# Mutations in a nanobody modelled against a bacteriocin immunity protein

The starting design was a 126-residue nanobody that sat with its CDR3 against the helices of a Companilactobacillus bacteriocin immunity protein and its framework beside a neighbouring loop. All structures, gains, losses and neutral effects described here are computational estimates rather than measurements.

Target sequence: MKYNKETADKILKLTNECLDDPEISSDEKLNSLLGELNQKVKYQKRFKNSTGLRKQVGKYVRKHGFQMPQKLSDLLEALSEANANSGSKRNWLSGFQN

Starting nanobody, numbered sequentially: QVQLVESGGGLVQAGGSLRLSCAASGNTRGIEGAGWYRQTPGSQRELVATIENVFGKKAGNTNYVDSVKGRFTISGDNAKNTVYLQMSSLKPEDTAVYYCNLLSEDGSEYGIKVYWGQGTQVTVSS

Folding the sequences together gives this model.
């Protein structure tokens, strides 16, 4: 269930890009969940509240005219890939050179 | 994957009407909403209308930009997997390329996606 270093670093980078984007971070609940994601991945190398984050992203998208910022989309994809690979330790794509 | 094709654009005189269609194909499970947007050269794409629960038996909330309220209506037809924009009382300033999108939430971990069409031109002559 823990992410390897390369995966964790990718998720942290994308999470911080979202936290630094006023379009995204102005949503208080989403910003709080992104902060939790940052802390969990940074200190525990895992994030278990995928349902909460997914639901809040859905609310964000509806409030913003059904538009998904690319940074947020990239983060969700990275999380999906990381969680799909965590049980098998096959992190070759997410740890691969960007 | 979901693919979207817009149609129904064209040339129309001011005061006229058009109905835009946005046909969805592929795996349309989990579609939770739709929107129409428009863009003129040199500008960013702007919201025109959104509709929640577009393919449900009872469609949800709609929202419109102020400049089209009372003139445009967004709707869906779940039997045809198609979203419509009924435009009436058209004005030259409505001239743009119109795009549709769909919000998909399939319930999987991080399964939220937005799909876009390629657009259809609407030209309103004075």
């Amino acid at each position: 269930m823990k992410y390897n270093k390369e995966t964790a670093d990718k998720i942290l980078k994308l999470t911080n890009e979202c936290l630094d984007d006023p379009e995204i971070s102005s949503d208080e609940k989403l910003n709080s969940l992104l902060g939790e994601l940052n802390q969990k991945v940074k200190y525990q190398k895992r994030f278990k509240n995928s349902t909460g984050l997914r639901k809040q992203v859905g609310k964000y998208v509806r409030k913003h005219g059904f538009q998904m910022p690319q940074k947020l989309s990239d983060l969700l994809e990275a999380l999906s890939e990381a969680n799909a690979n965590s049980g098998s330790k096959r992190n070759w794509l997410s740890g691969f050179q960007n | 994957q979901v693919q979207l094709v817009e149609s129904g654009g064209g040339l129309v005189q001011a005061g006229g009407s058009l109905r835009l269609s946005c046909a969805a194909s592929g795996n349309t499970r989990g579609i939770e909403g739709a929107g129409w947007y428009r863009q003129t050269p040199g500008s960013q794409r702007e919201l025109v209308a959104t509709i929640e629960n577009v393919f449900g038996k009872k469609a949800g909330n709609t929202n419109y930009v102020d400049s089209v309220k009372g003139r445009f209506t967004i709707s869906g037809d779940n039997a045809k997997n198609t979203v419509y924009l009924q435009m009436s009382s058209l004005k030259p300033e409505d001239t743009a390329v119109y795009y549709c999108n769909l919000l998909s939430e399939d319930g999987s971990e991080y399964g939220i996606k937005v799909y876009w069409g390629q657009g259809t031109q609407v030209t309103v002559s004075s």

Binder Tyr110 lay against the target's helical residues Ser50, Leu76, Leu79 and Ser80, while binder Glu105 formed a salt bridge with target Arg62. Binder Tyr37 and Asn101 hydrogen-bonded to the target loop's backbone at Gly65 and Phe66, respectively. Each mutant was made from, and compared with, the best design so far, called the incumbent.

## Y110W/V114M

Y110W/V114M, both in CDR3, gave a large predicted loss of affinity, and the starting design remained the incumbent. No reliable binding arrangement emerged. Tryptophan may have been too bulky for the site around target Leu76 and Leu79, but lengthening binder Val114, which had touched target Met68, could also have contributed.

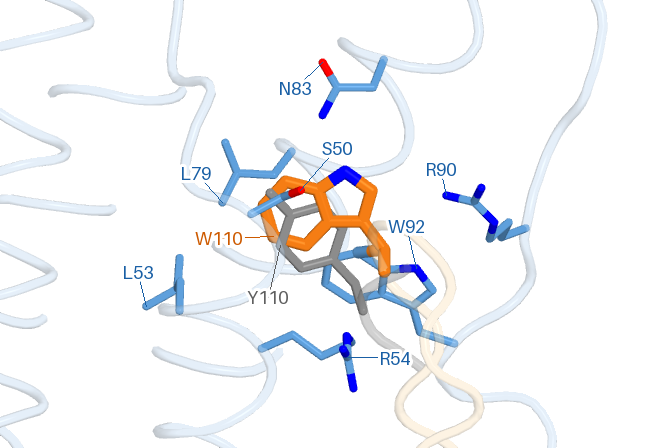
Y110W near target Ser50, Leu53, Leu79 and Trp92, with the old side chain gray, the new one orange and target residues blue. These views use one predicted model apiece and draw its polar contacts as dashes; a bond that most other predictions lack is treated as absent in the text.

## Y110R

Y110R alone was expected to reduce affinity sharply and was discarded. The complex again could not be modelled with confidence. Arginine replaced an aromatic ring with a flexible, charged chain, probably a poor match for the target's leucines and nearby Arg54.

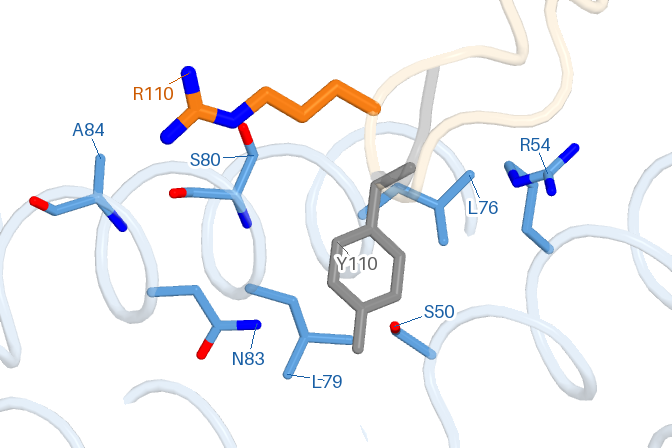
Y110R laid onto the earlier design's pose, near target Arg54, Leu76 and Leu79.

## L103A/Y110F

The CDR3 mutant L103A/Y110F was predicted to bind more tightly and became the incumbent. Binder Phe110 kept target Leu76, Leu79 and Ser80, and reached Leu53 and the stretch from Phe47 to Asn49. Binder Ala103 retained target Phe66 but gave up Val61 and Arg62, while binder Glu105 switched its salt bridge to target Arg54. Removing the tyrosine hydroxyl may have suited the hydrophobic site, although neither mutation was tested alone.

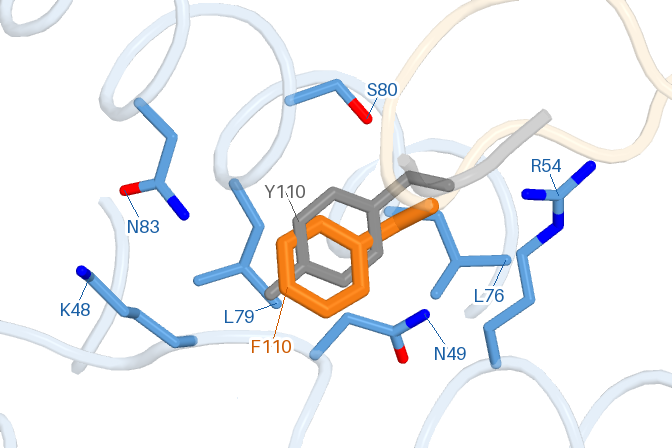
Y110F among target Lys48, Asn49, Leu76, Leu79 and Ser80.

## L102I/E105P

A predicted gain followed L102I/E105P in CDR3, and both mutations were carried forward. Binder Ile102, like the leucine before it, only grazed target Phe66. Binder Pro105 lost the salt bridge to target Arg54, but binder Glu32 took it up, and binder Glu52 paired with target Arg62. Proline may have stiffened CDR3 in a useful shape, though its contribution could not be separated from that of isoleucine.

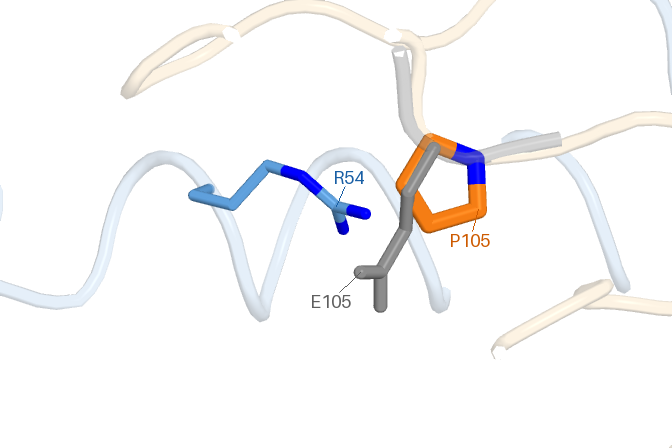
E105P beside target Arg54.

## E32L

E32L, in CDR1, was expected to enhance affinity and became the new incumbent. The glutamate had formed salt bridges with target Arg54 and Arg62, whereas leucine rested against target Phe66 and Phe96. Binder Pro105 also gained target Leu93 and Phe96, and binder Glu109 reached target Trp92. Burying nonpolar surface apparently outweighed the lost charge pairs, which often contribute little when exposed to water.

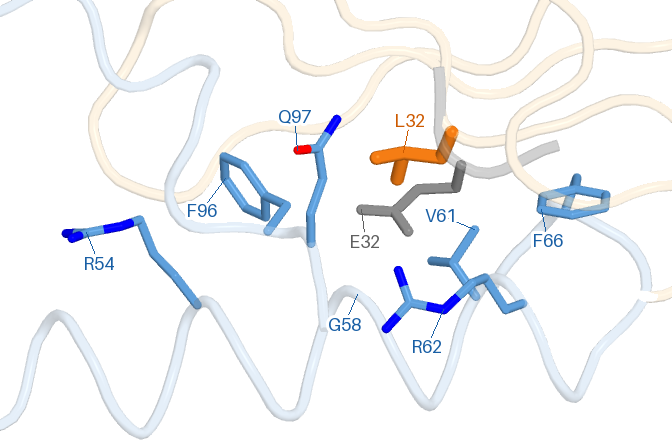
E32L with target Arg54, Arg62, Phe66 and Phe96.

## G33R/F110G

G33R/F110G was predicted to bind far more weakly and was not retained. No dependable complex was obtained. Glycine removed the binder ring that had lain among target Leu53, Leu76 and Leu79, while arginine added bulk and charge to CDR1 beside target Phe66. Either could have accounted for the loss.

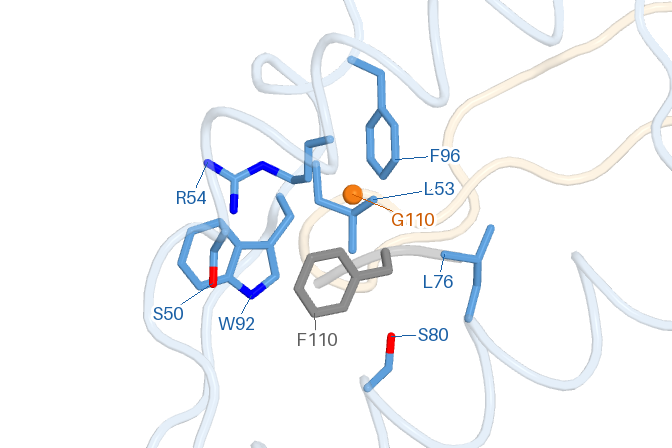
F110G laid onto the earlier design's pose, near target Leu53, Leu76 and Ser80.

## E52P/E109P

E52P/E109P left predicted affinity essentially unchanged, so the incumbent stayed. In CDR2, binder Pro52 kept target Phe66 but lost Arg62. In CDR3, binder Pro109 gave up hydrogen bonds to target Ser50 and Asn83 and touched Ser80 instead. Those bonds therefore seemed dispensable, unless the prolines compensated in another way.

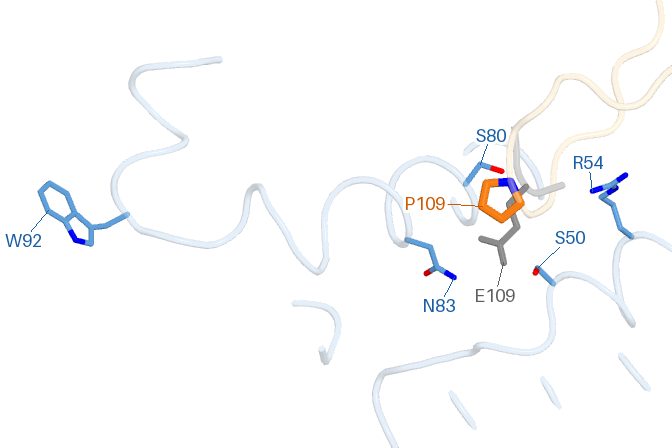
E109P near target Ser50, Ser80, Asn83 and Trp92.

## S108L

The CDR3 mutation S108L brought a predicted loss and was set aside. Binder Ser108 had hydrogen-bonded to target Ser80; leucine touched the same residue but could not form that side-chain bond. A small polar group appeared to suit this spot better than added hydrophobic bulk.

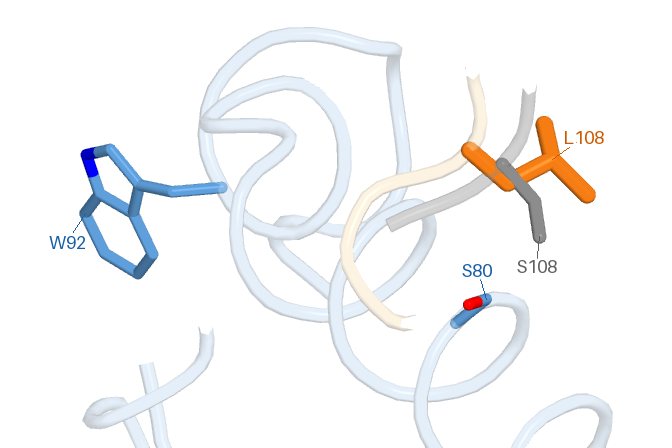
S108L beside target Ser80 and Trp92.

## G33D/A34S

G33D/A34S, in CDR1, was expected to reduce affinity greatly and was rejected. Binder Asp33 formed a salt bridge with target Arg62, while binder Ser34 made no stable contact. The nanobody shifted, separating its Leu32 from target Phe66 and Phe96 and breaking the bond from its Tyr37 to target Gly65. The new charge pair apparently could not offset the disruption.

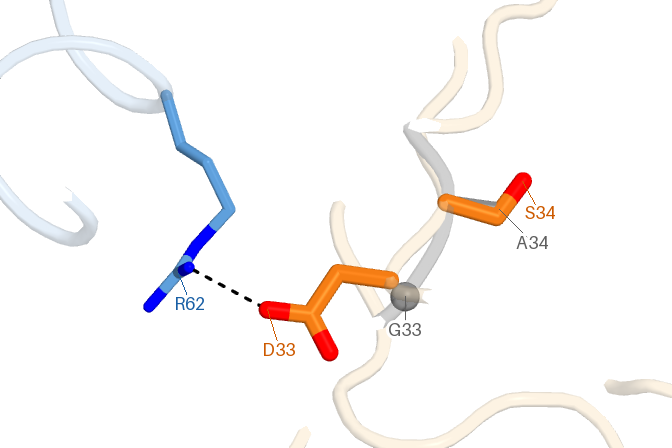
G33D/A34S and target Arg62, with the old binder laid onto the new pose.

## L32F/A34L

Predicted affinity was about the same for L32F/A34L, which did not displace the incumbent. Binder Phe32 kept both target phenylalanines and added Gly58, Val61 and Arg62, while binder Leu34, like alanine, only brushed target Phe66. This part of CDR1 seemed to tolerate larger nonpolar residues without benefiting from them.

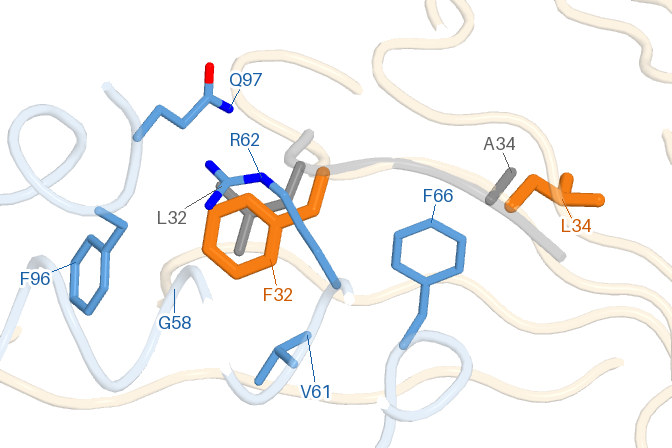
L32F/A34L with target Val61, Arg62, Phe66 and Phe96.

## F110L/G111N

The CDR3 mutant F110L/G111N was predicted to bind more weakly and was dropped. Binder Leu110 retained only target Ser50 and Leu79, losing Leu53, Arg54, Leu76 and Ser80. Binder Asn111 gained a hydrogen bond, and binder Lys113 a salt bridge, to target Glu77. These additions may not have made up for a less completely filled hydrophobic site, although losing the flexible glycine could also have mattered.

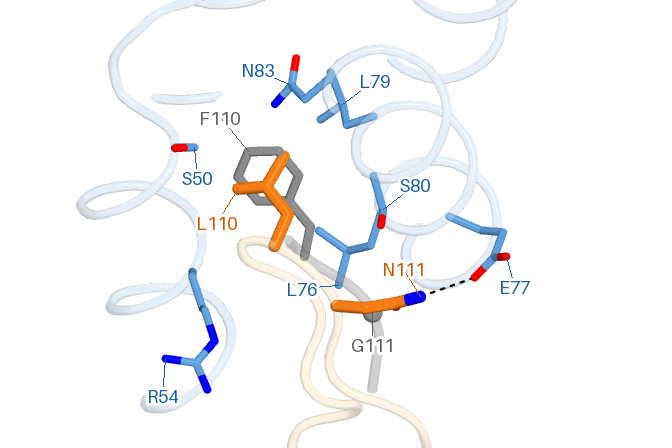
F110L/G111N near target Ser50, Leu76, Glu77 and Leu79.

## G33F/F110S

A large predicted loss accompanied G33F/F110S, leaving the incumbent in place. The nanobody's placement became uncertain. Serine was probably too small and polar to replace the ring among the target's leucines, and phenylalanine at binder position 33 may have crowded target Phe66.

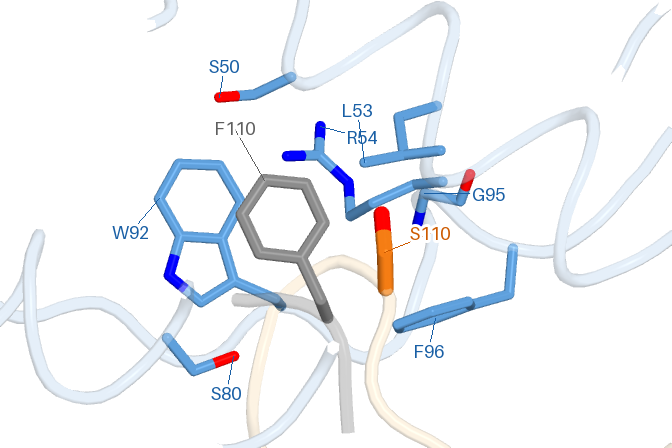
F110S laid onto the earlier design's pose, near target Ser50, Leu53 and Ser80.

## A103G

A103G was expected to reduce affinity severely and was not kept. No trustworthy binding mode was found. Binder Ala103 had touched target Phe66 with its methyl group. Since both leucine and alanine had supported a complex, glycine may have removed a minimal nonpolar contact or made CDR3 too flexible.

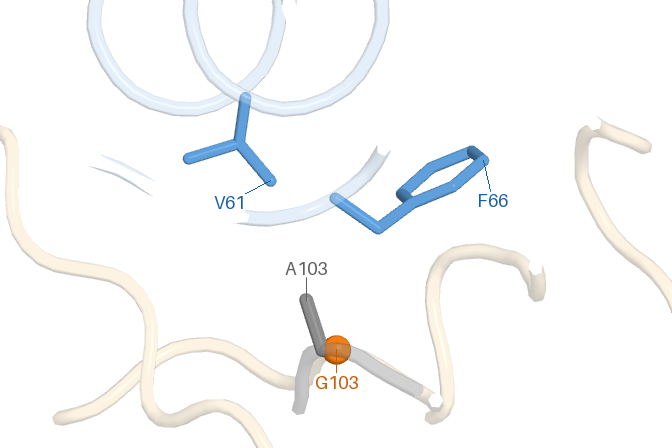
A103G laid onto the earlier design's pose, beside target Val61 and Phe66.

## S108G

With S108G, the nanobody was predicted to bind more weakly, and the incumbent held. Glycine lost the hydrogen bond to target Ser80 and scarcely met that residue. Because a larger and a smaller replacement each lost this bond and fared worse, the binder's serine hydroxyl was the likely common factor.

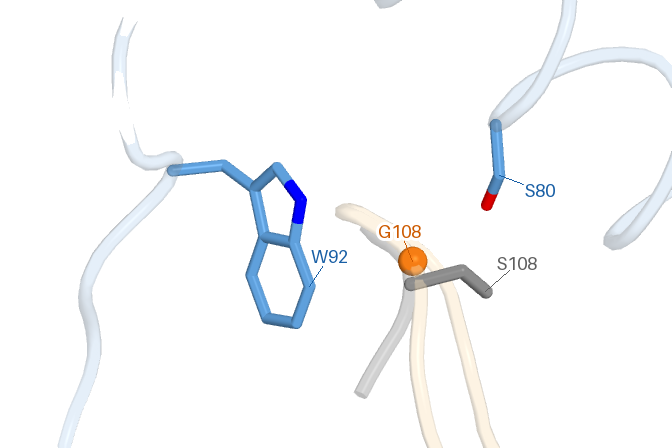
S108G near target Ser80 and Trp92.

## G33I/N101Y

G33I/N101Y produced a steep predicted loss and was discarded. The model yielded no convincing complex. Tyrosine replaced the CDR3 amide that had hydrogen-bonded to the backbone of target Gly65 and Phe66, and isoleucine added a branched side chain beside the same loop. Crowding from either was plausible.

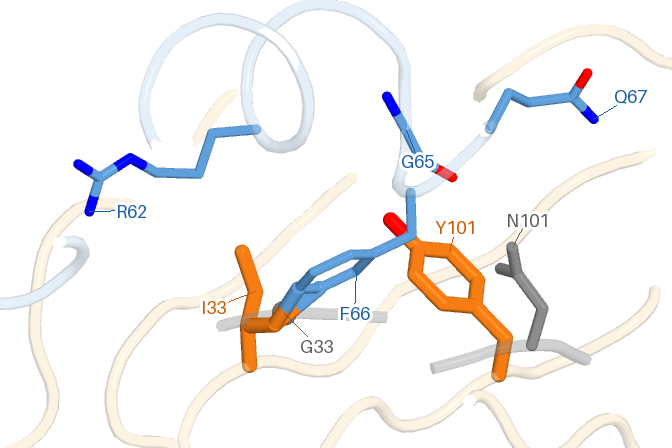
G33I/N101Y beside target Arg62, Gly65, Phe66 and Gln67.

## N101S

N101S on its own was expected to reduce affinity greatly and was not adopted. Binder Ser101 kept the bond to the backbone of target Phe66 but lost that to Gly65, and binder Tyr37 lost its bond to target Gln67. Asparagine's longer reach and amide group may have organized this network, though the contact changes seemed modest for so large an effect.

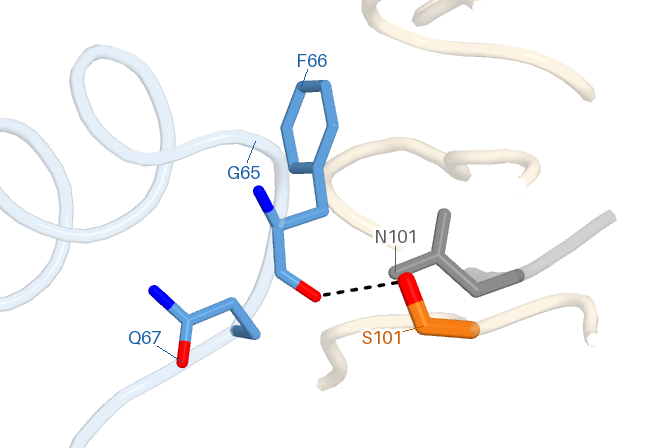
N101S beside target Gly65, Phe66 and Gln67.

## E109Y

For E109Y the outcome was a predicted loss, and the incumbent was retained. Binder Tyr109 touched target Ser50 and Arg54, forming a backbone hydrogen bond with the latter, but lost the glutamate's bonds to Ser50 and Asn83. Proline had also lost these without a net penalty in E52P/E109P, so tyrosine's bulk was a likelier cause. Consistent with this, binder Phe110 lost contact with target Ser80, and binder Ile112 with target Val57.

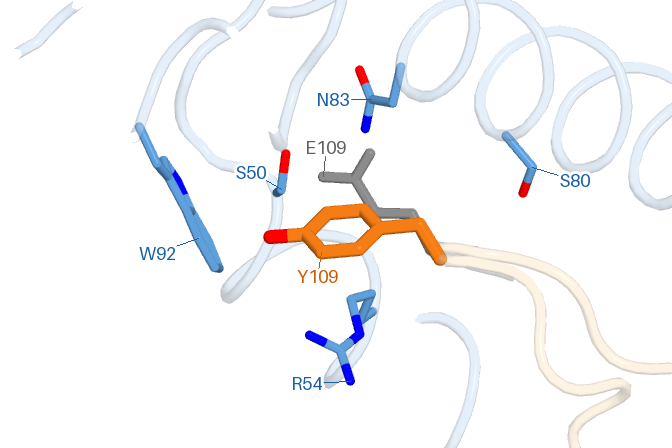
E109Y among target Ser50, Arg54, Asn83 and Trp92.

## The resulting design and the target's preferences

The best design overall carried E32L/L102I/L103A/E105P/Y110F. It was predicted to bind far more tightly than the starting nanobody, with a confidently modelled interface.

Final sequence: QVQLVESGGGLVQAGGSLRLSCAASGNTRGILGAGWYRQTPGSQRELVATIENVFGKKAGNTNYVDSVKGRFTISGDNAKNTVYLQMSSLKPEDTAVYYCNIASPDGSEFGIKVYWGQGTQVTVSS

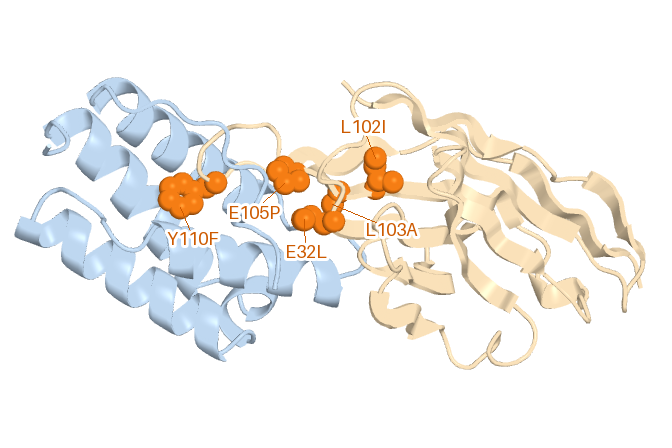
The whole final complex, with the target pale blue, the binder pale orange and side chains that differ from the start as orange spheres.

At the helical site lined by target Leu53, Leu76 and Leu79, the predictions favored phenylalanine at binder position 110. Arginine was strongly disfavored there, and mutants containing tryptophan, leucine, serine or glycine also fared worse, though each carried a second mutation. Nearby, they favored Ser108 for its hydrogen bond to target Ser80, and glutamate over bulky tyrosine at binder position 109.

Along the target loop at Gly65 and Phe66, they favored the binder's Asn101 amide, supported by Tyr37, and a nonpolar contact from position 103, where alanine sufficed. Target Phe66, Leu93 and Phe96 offered further nonpolar surface, covered by binder Leu32 and Pro105.

The predictions argued against glycine at binder position 103, serine at 101, and giving up nonpolar contacts for salt bridges. Binder Gly33 seemed best left alone: every mutant that replaced it showed a large predicted loss, although none changed it in isolation.